# Reshaping a nanobody against an integron cassette protein

The surface this nanobody covers is mostly one helical stretch of its target, with exposed hydrophobic side chains among charged ones and loops on either side. The target is an Hfx-Cass5 domain-containing integron cassette protein, or possibly one domain of it, from an unclassified Flavobacterium. All structures and outcomes here are model predictions, and experiments might disagree.

Target sequence: MTDAIAEIGIDDMGRLFVRPAQQTFPHIYRTASEVHWDAARGYLYAPAALKGWTRQQWYSHIIDVVRLEAYCMLEVTAATRFINLEEGFGS

Starting nanobody: EVQLVESGGGLVQPGGSLRLSCAASGVTGTITFVGWFRQAPGKGREFVATHVSNLFLDRTNYADSVKGRFTISRDNAGNSVYLQMNSLRAEDTAVYYCLFGVFDGSVGFTKYDYWGQGTQVTVSS

Folding the sequences together gives this model.
């Protein structure tokens, strides 16, 4: 299954988030993955604490976990928006 | 110039075994995801076996239809992935594709997927 990414950004709690265009992932959380679903906001998110990773590494991890756990290929498209990210490539 | 080459497919009787191989060359990023997918005639490409390994996760998942029969593995260098297929059934007949998911931190929020060309597995009496 494939879905587009509507948004990638930093939320008001400092967490990297990835909003799918169509799908939801309410059962994505696993104890060791550190990828979560915010049902109220409709997006996946990583911890606010980066733990030595870049935000791009956390993004890659979110994509891998969704692929591993939910069998969904999330893809950046021309319509993908970048929210509250630093200059350059949003990190 | 990333290239993935699958091998090890063929014709086998029900209950038989095959070992698929997928070798990657030219990869310049980090391979964070490896997997095997399959496509039977008239069907979409479906998940078979996947593995993620990084600082926070070392996890393998299998499709329910192959659990206990198939085993994904990877060489020490991480550039080859394997699928050991035991107790093969007619429903396992498909073209099998490997996938390498590659992270390259030099290019924004991107993740590159590289697919092999496919190898045919046919299980027939």
């Amino acid at each position: 299954m494939t879905d587009a990414i509507a948004e990638i950004g930093i939320d008001d709690m400092g967490r990297l988030f990835v909003r799918p265009a169509q799908q939801t992932f309410p059962h994505i959380y696993r104890t060791a993955s550190e990828v979560h679903w915010d049902a109220a906001r409709g997006y996946l998110y990583a911890p606010a604490a980066l733990k030595g990773w870049t935000r791009q590494q956390w993004y890659s991890h979110i994509i891998d976990v969704v692929r591993l756990e939910a069998y969904c290929m999330l893809e950046v498209t021309a319509a993908t928006r970048f929210i509250n990210l630093e200059e350059g490539f949003g990190s | 110039e990333v290239q993935l080459v699958e091998s090890g497919g063929g014709l086998v009787q029900p209950g038989g075994s095959l070992r698929l191989s997928c070798a990657a060359s030219g990869v310049t990023g980090t391979i964070t995801f490896v997997g095997w997918f399959r496509q039977a005639p008239g069907k979409g490409r479906e998940f078979v076996a996947t593995h993620v390994s990084n600082l926070f996760l070392d996890r393998t998942n299998y499709a329910d239809s192959v659990k206990g029969r198939f085993t994904i593995s990877r060489d020490n260098a991480g550039n080859s992935v394997y699928l050991q297929m035991n107790s093969l059934r007619a429903e396992d007949t498909a073209v099998y594709y490997c996938l390498f998911g590659v992270f390259d931190g030099s290019v924004g929020f991107t993740k590159y997927d590289y697919w092999g060309q496919g190898t045919q597995v046919t299980v027939s009496s």

Numbering runs sequentially along each chain, with no antibody scheme. Mutations are always in the nanobody, and each step is compared with the parent, the best design so far.

1. What happens when CDR2 neighbors trade side chains, Leu55 to Phe and Phe56 to Leu? Both start against target Trp53, and Phe56 also meets target Lys51 and Trp58. The swap is predicted to be beneficial and becomes the parent. Phe55 stays on Trp53, while Leu56 keeps both tryptophans and exchanges Lys51 for target Glu34 and His61. Leucine may fit this recess better than a flat ring.

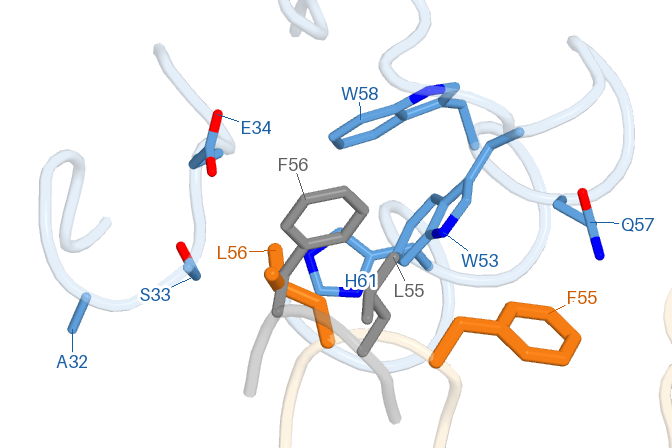
Leu55 to Phe and Phe56 to Leu near target Glu34, Trp53, Trp58 and His61, with old side chains gray, new ones orange and target residues blue. Each close-up shows one of several predicted models, with close polar atoms joined by dashes; the description keeps to bonds found in a majority of the models.

2. How do Val52 to Leu, Phe55 to Pro and Gly101 to Ser fare? Val52 rests on target Asp64 and Leu68, Phe55 on Trp53, and Gly101 in CDR3 grazes Arg67. Computed binding goes up, and all three carry forward. Leu52 now reaches target Val65, Pro55 keeps Trp53, and Ser101 hydrogen-bonds to Arg67. Fuller packing and the new bond could both contribute.

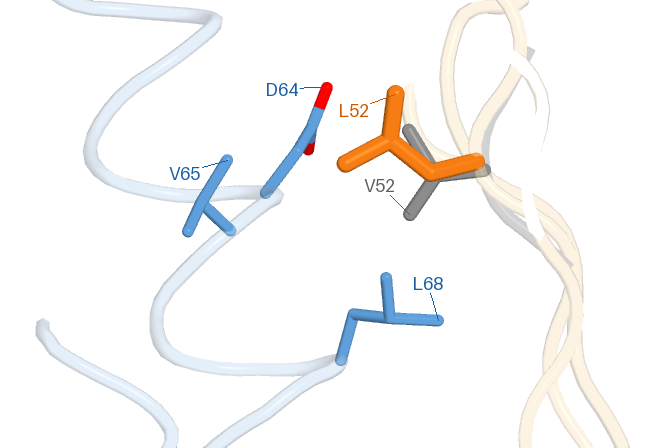
Val52 to Leu beside target Asp64, Val65 and Leu68.

3. What about Ser101 to Leu with Phe103 to Leu in CDR3? The serine bonds to target Arg67, and the ring lies across target Gln56, Gln57 and Ser60. The modelled interface deteriorates. Leu101 only brushes the target and Leu103 loses Gln56, so a polar bond and some packing seem to go unreplaced.

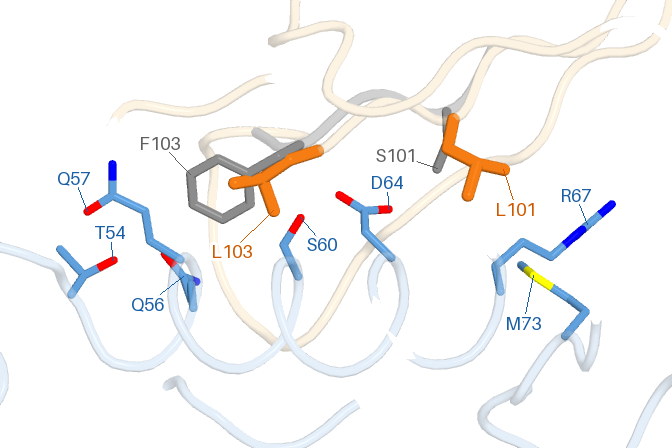
Ser101 to Leu and Phe103 to Leu near target Gln56, Gln57, Ser60 and Arg67.

4. How does moving a negative charge, Thr50 to Asp and Asp113 to Ser, play out? Thr50 skims target Leu68, and Asp113 forms a salt bridge with target Arg67. The pair is predicted to be strongly deleterious. No reliable pose emerges, perhaps because an ion pair is removed while a carboxylate arrives beside a hydrophobic residue.

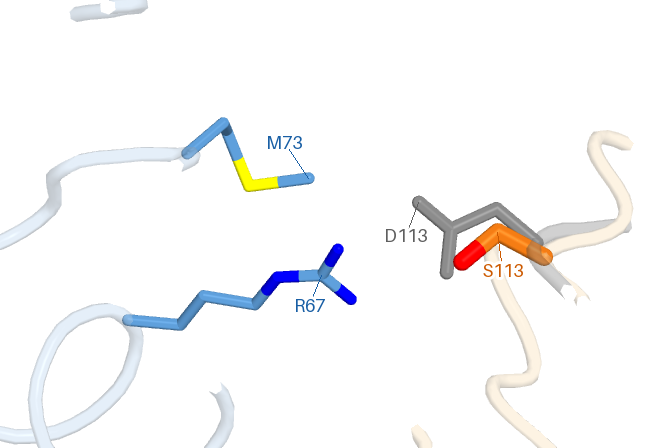
Asp113 to Ser, overlaid on the parent's pose, near target Arg67 and Met73.

5. What do Thr32 to Leu and Phe33 to Tyr do in CDR1? Thr32 hydrogen-bonds to target Asp64, and Phe33 covers target Asp64, Arg67 and Leu68. Computed binding drops sharply. The nanobody's placement becomes uncertain. Leucine cannot supply threonine's bond, and tyrosine's hydroxyl may lack room.

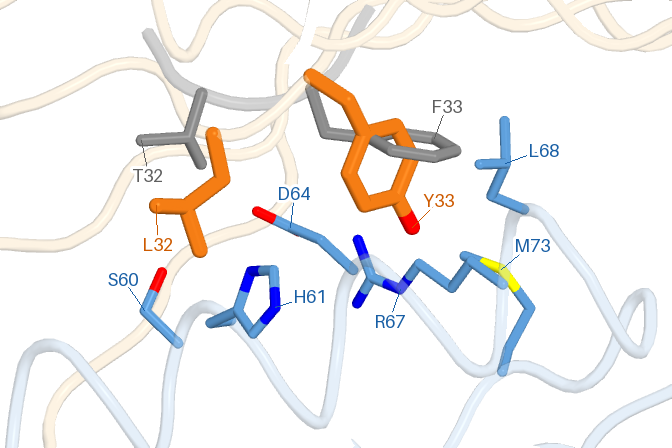
Thr32 to Leu and Phe33 to Tyr, overlaid on the parent's pose, near target Asp64, Arg67 and Leu68.

6. What follows from Phe33 to Leu, Leu56 to Glu and Ser101 to Asp? Phe33 sits on the target helix, Leu56 against the target tryptophans and Glu34, and Ser101 at target Arg67. The modelled interface deteriorates badly. With no dependable pose, explanations are tentative, but Glu56 would put charge in an aromatic recess beside another acid.

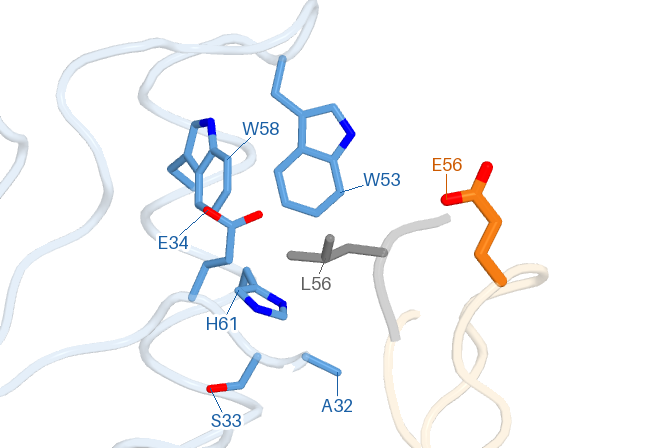
Leu56 to Glu, overlaid on the parent's pose, near target Glu34, Trp53 and Trp58.

7. How does CDR2 respond to Asn54 to Gln and Leu56 to Tyr? Both touch target Trp53 and His61, with Asn54 hydrogen-bonding to the histidine. Computed binding goes far down. Gln54 loses that bond, and Tyr56 meets target Lys51 and Trp53 while leaving Glu34, Trp58 and His61. Both may be too long for this corner.

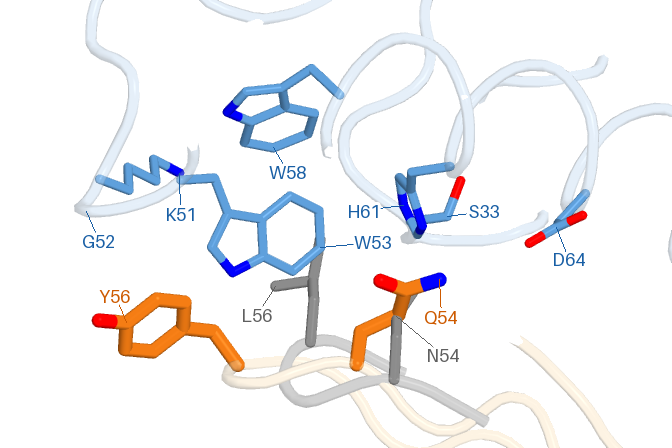
Asn54 to Gln and Leu56 to Tyr near target Lys51, Trp53, Trp58 and His61.

8. And Asn54 to Ala, Leu56 to Phe and Asp113 to Tyr? The parent's residues provide, in turn, the bond to target His61, packing on the target tryptophans and the bridge to target Arg67. The set is predicted to be highly deleterious. The model cannot settle on a pose, plausibly because neither polar link can form.

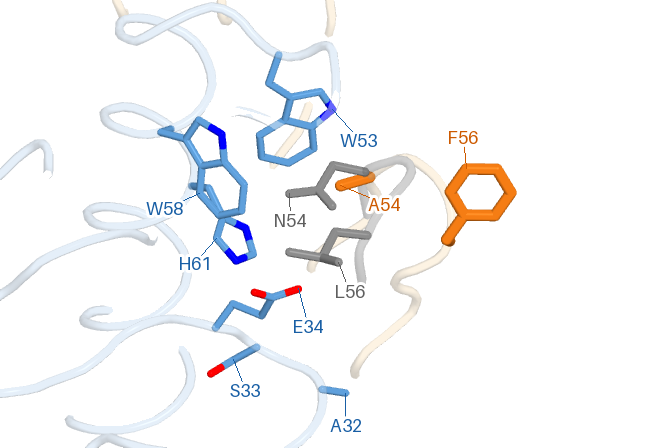
Asn54 to Ala and Leu56 to Phe, overlaid on the parent's pose, near target Trp53, Trp58 and His61.

9. What comes of Phe33 to Leu with Phe103 to Leu? The first ring covers target Asp64, Arg67 and Leu68, the second target Gln56, Gln57 and Ser60. Computed binding goes down. Leu33 no longer reaches Leu68, while Leu103 keeps its partners, probably with less surface. The pose survives, so Leu33 alone is unlikely to explain step 6.

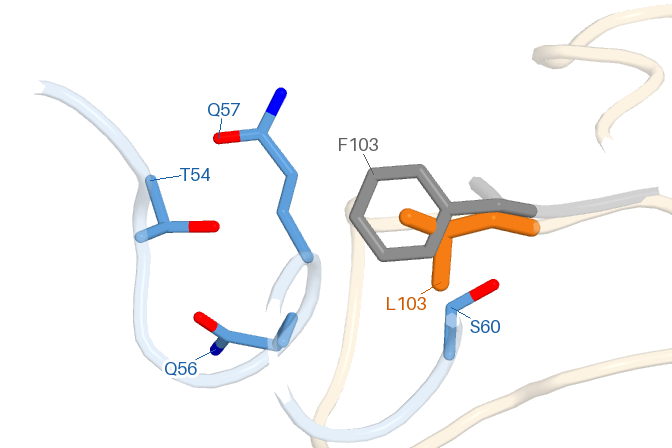
Phe103 to Leu beside target Gln56, Gln57 and Ser60.

10. How do Phe103 to Tyr and Lys111 to Tyr compare with the parent? Phe103 lies on the target glutamines and Ser60. Lys111 runs along target Ile63, hydrogen-bonds to Ser60 and pairs with Asp64. The modelled interface is much poorer. Tyr103 keeps the same partners, and Tyr111 packs broadly and hydrogen-bonds to Asp64, but that probably cannot replace the lost salt bridge and Ser60 bond.

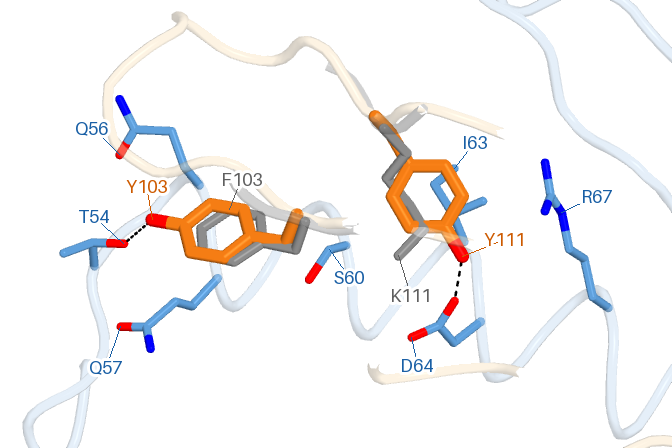
Phe103 to Tyr and Lys111 to Tyr near target Gln56, Ser60, Ile63 and Asp64.

11. What is the effect of Leu52 to Arg and Pro55 to Arg? Leu52 nestles against target Asp64, Val65 and Leu68, and Pro55 against target Trp53. Predicted binding falls steeply. No convincing pose remains. Although Asp64 is close, a long charged side chain at 52 probably suits the hydrophobic patch poorly.

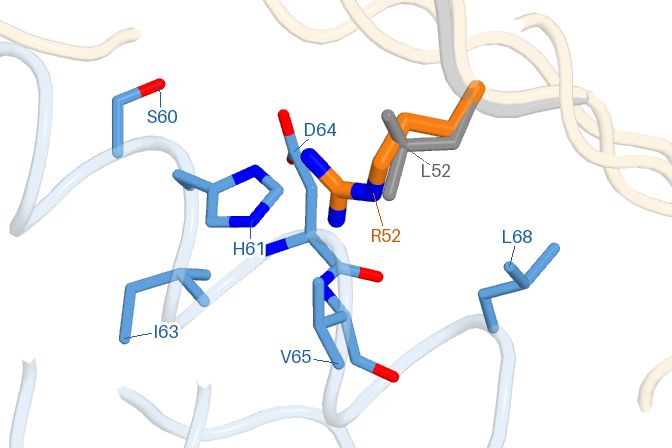
Leu52 to Arg, overlaid on the parent's pose, near target Asp64, Val65 and Leu68.

12. Where do Leu52 to Met, Leu57 to Arg and Phe103 to Val lead? Leu52 occupies that same patch, Leu57 touches target Ser33 and His61, and Phe103 spans target Gln56, Gln57 and Ser60. They are predicted to be very deleterious. Met52 adds His61, Arg57 pairs with target Glu34, and Val103 loses Ser60. The nanobody shifts, breaking Thr32's bond to target Asp64, so the new salt bridge may cost more than it returns.

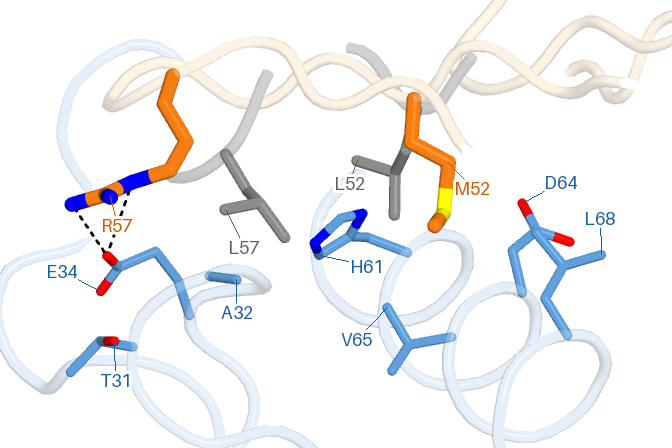
Leu52 to Met and Leu57 to Arg, with the parent overlaid on the new pose, near target Glu34, His61 and Val65.

13. What do the bulkier Asn54 to Arg, Leu57 to Phe and Leu99 to Phe bring? Asn54 and Leu57 both meet target His61, while Leu99 in CDR3 grazes target Arg67 and Met73. The modelled interface deteriorates markedly. Arg54 bonds to target Ser60, His61 and Asp64, and both rings find packing. However, nanobody Leu56 leaves target Trp53, Trp58 and His61, which may outweigh those gains.

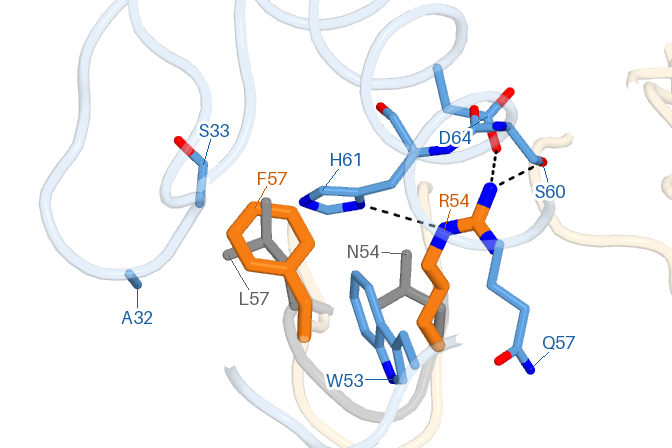
Asn54 to Arg and Leu57 to Phe near target Ser33, Ser60, His61 and Asp64.

14. How about Leu57 to Arg, Phe103 to Tyr and Gly108 to Ser? Leu57 contacts target Ser33 and His61, Phe103 the target glutamines and Ser60, and Gly108 skims target Gln56 and Phe89. Computed binding declines heavily. Arg57 and Ser108 make only glancing contact, and Tyr103 loses Gln57. As in step 12, arginine gives up leucine's packing, a likely part of the cost.

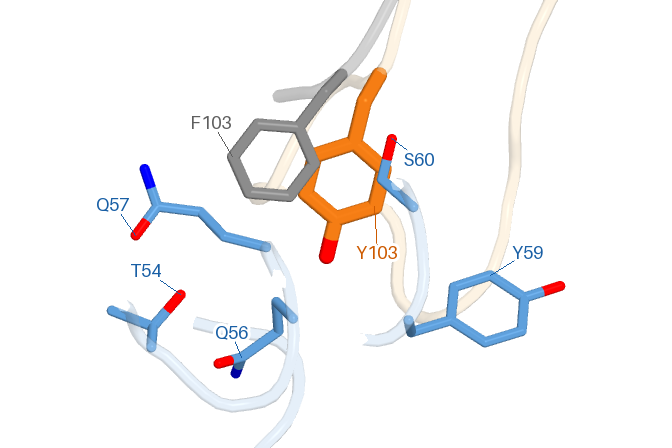
Phe103 to Tyr beside target Gln56, Gln57 and Ser60.

15. What results from Leu56 to Phe with Arg59 to Lys? Leu56 fills the target's tryptophan recess, and Arg59 lies on target Leu68 while pairing with Glu69. The combination is predicted to be deleterious. Lys59 preserves both interactions, but Phe56 returns to target Lys51 and loses Glu34 and His61. That echoes step 1, though the lysine may share responsibility.

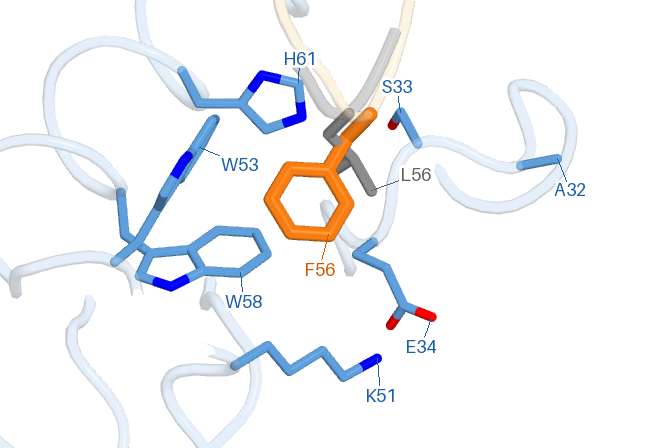
Leu56 to Phe near target Glu34, Lys51, Trp53, Trp58 and His61.

16. How do Thr50 to Leu and Arg59 to Tyr change things? Both positions border target Leu68, Thr50 only lightly, and Arg59 bridges to target Glu69. The modelled interface gets far worse. Both newcomers pack on Leu68, but the salt bridge goes, as does Ser101's bond to target Arg67. The added packing seems a poor exchange.

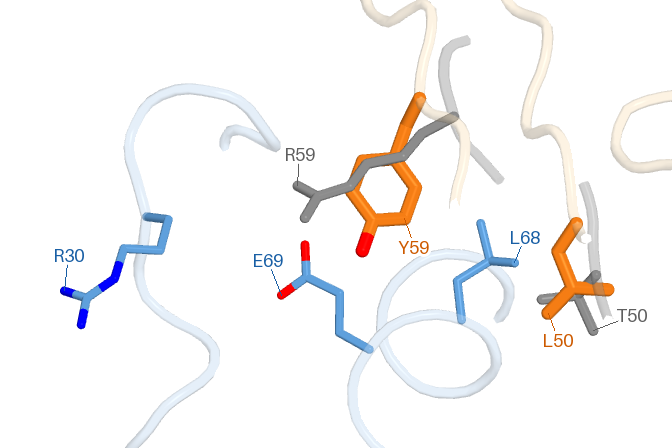
Thr50 to Leu and Arg59 to Tyr near target Arg30, Leu68 and Glu69.

17. What about methionines, Leu56 to Met and Arg59 to Met? Leu56 touches target Glu34, Trp53, Trp58 and His61, and Arg59 target Leu68 and Glu69. Computed binding decreases. Met56 keeps all of leucine's partners, while Met59 holds only Leu68, making the missing salt bridge the likelier cause.

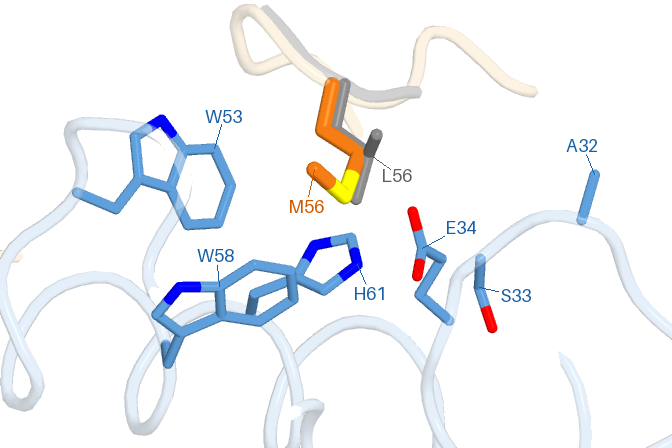
Leu56 to Met near target Glu34, Trp53, Trp58 and His61.

18. How do Arg59 to Val, Phe109 to His and Lys111 to Thr fare? Arg59 and Lys111 pair with target Glu69 and Asp64, and Phe109 sits among target residues including Ile8, Leu16, Tyr59 and Phe89. The predicted effect is severely deleterious. The nanobody docks differently, with Val59 on target Trp53, His109 on Tyr29 and Thr111 near Glu34. Removing both charges and a hydrophobic anchor probably leaves too little to hold the original pose.

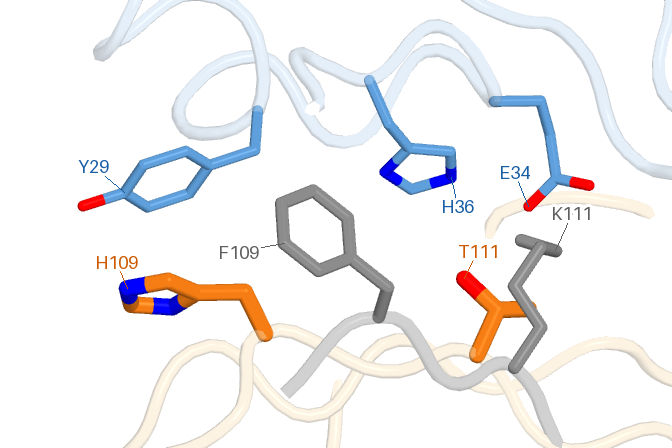
Phe109 to His and Lys111 to Thr, with the parent overlaid on the new pose, near target Tyr29, Glu34 and His36.

19. What happens with Val107 to Arg and Thr110 to Pro in CDR3? Val107 has no stable partner, and Thr110 just brushes target Tyr59. The modelled interface improves, and both mutations are kept. Pro110 packs against target Gln56 and Phe89, while Arg107 grazes Gln56 and Ser91. Nanobody Phe109 trades target Ile8, Leu16 and Arg55 for Val76. Proline may brace the loop as well as add packing, though neither mutation is tested alone.

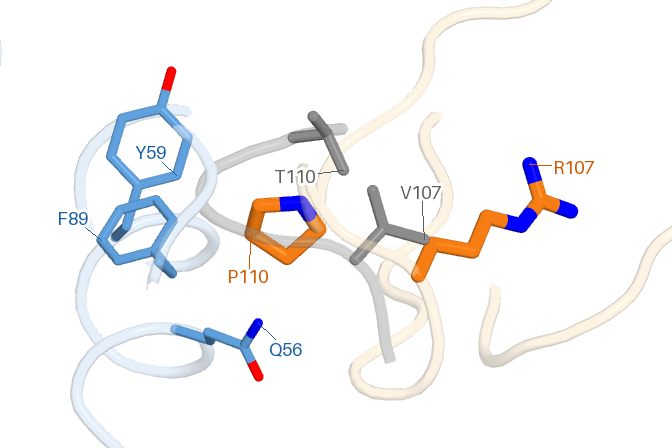
Val107 to Arg and Thr110 to Pro near target Gln56, Tyr59 and Phe89.

The best design combines steps 1, 2 and 19, carrying Leu52, Pro55, Leu56, Ser101, Arg107 and Pro110. Its predicted binding is far better than the starting nanobody's, and its interface is modelled with confidence.

Final nanobody: EVQLVESGGGLVQPGGSLRLSCAASGVTGTITFVGWFRQAPGKGREFVATHLSNPLLDRTNYADSVKGRFTISRDNAGNSVYLQMNSLRAEDTAVYYCLFSVFDGSRGFPKYDYWGQGTQVTVSS

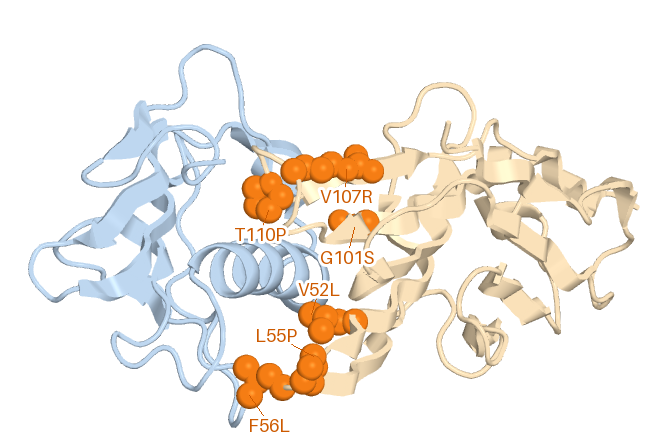
The final complex, with the target pale blue, the nanobody pale orange and side chains that differ from the start as orange spheres.

The predictions favor matching the charges along the target helix: nanobody Lys111 for target Asp64, Asp113 for Arg67 and Arg59 for Glu69. Short polar residues complete that network, with Thr32 bonding to target Asp64, Asn54 to His61 and Ser101 to Arg67.

For packing, they favor Leu52 on target Val65 and Leu68, Leu56 by the tryptophans, and Leu57 on Ser33 and His61. Phenylalanine suits nanobody positions 33 and 103 over the helix, and 109 against target Tyr59 and Phe89, with Pro110 alongside. Framework Phe37, Phe47 and Trp115 cover target Met73.

Because mutations come in groups, the warnings are inferences too: avoid charges at 52, 56 and 57, rings at 56, and trading salt bridges for bulk. New contacts seem to help this modelled interface mainly when its established anchors stay in place.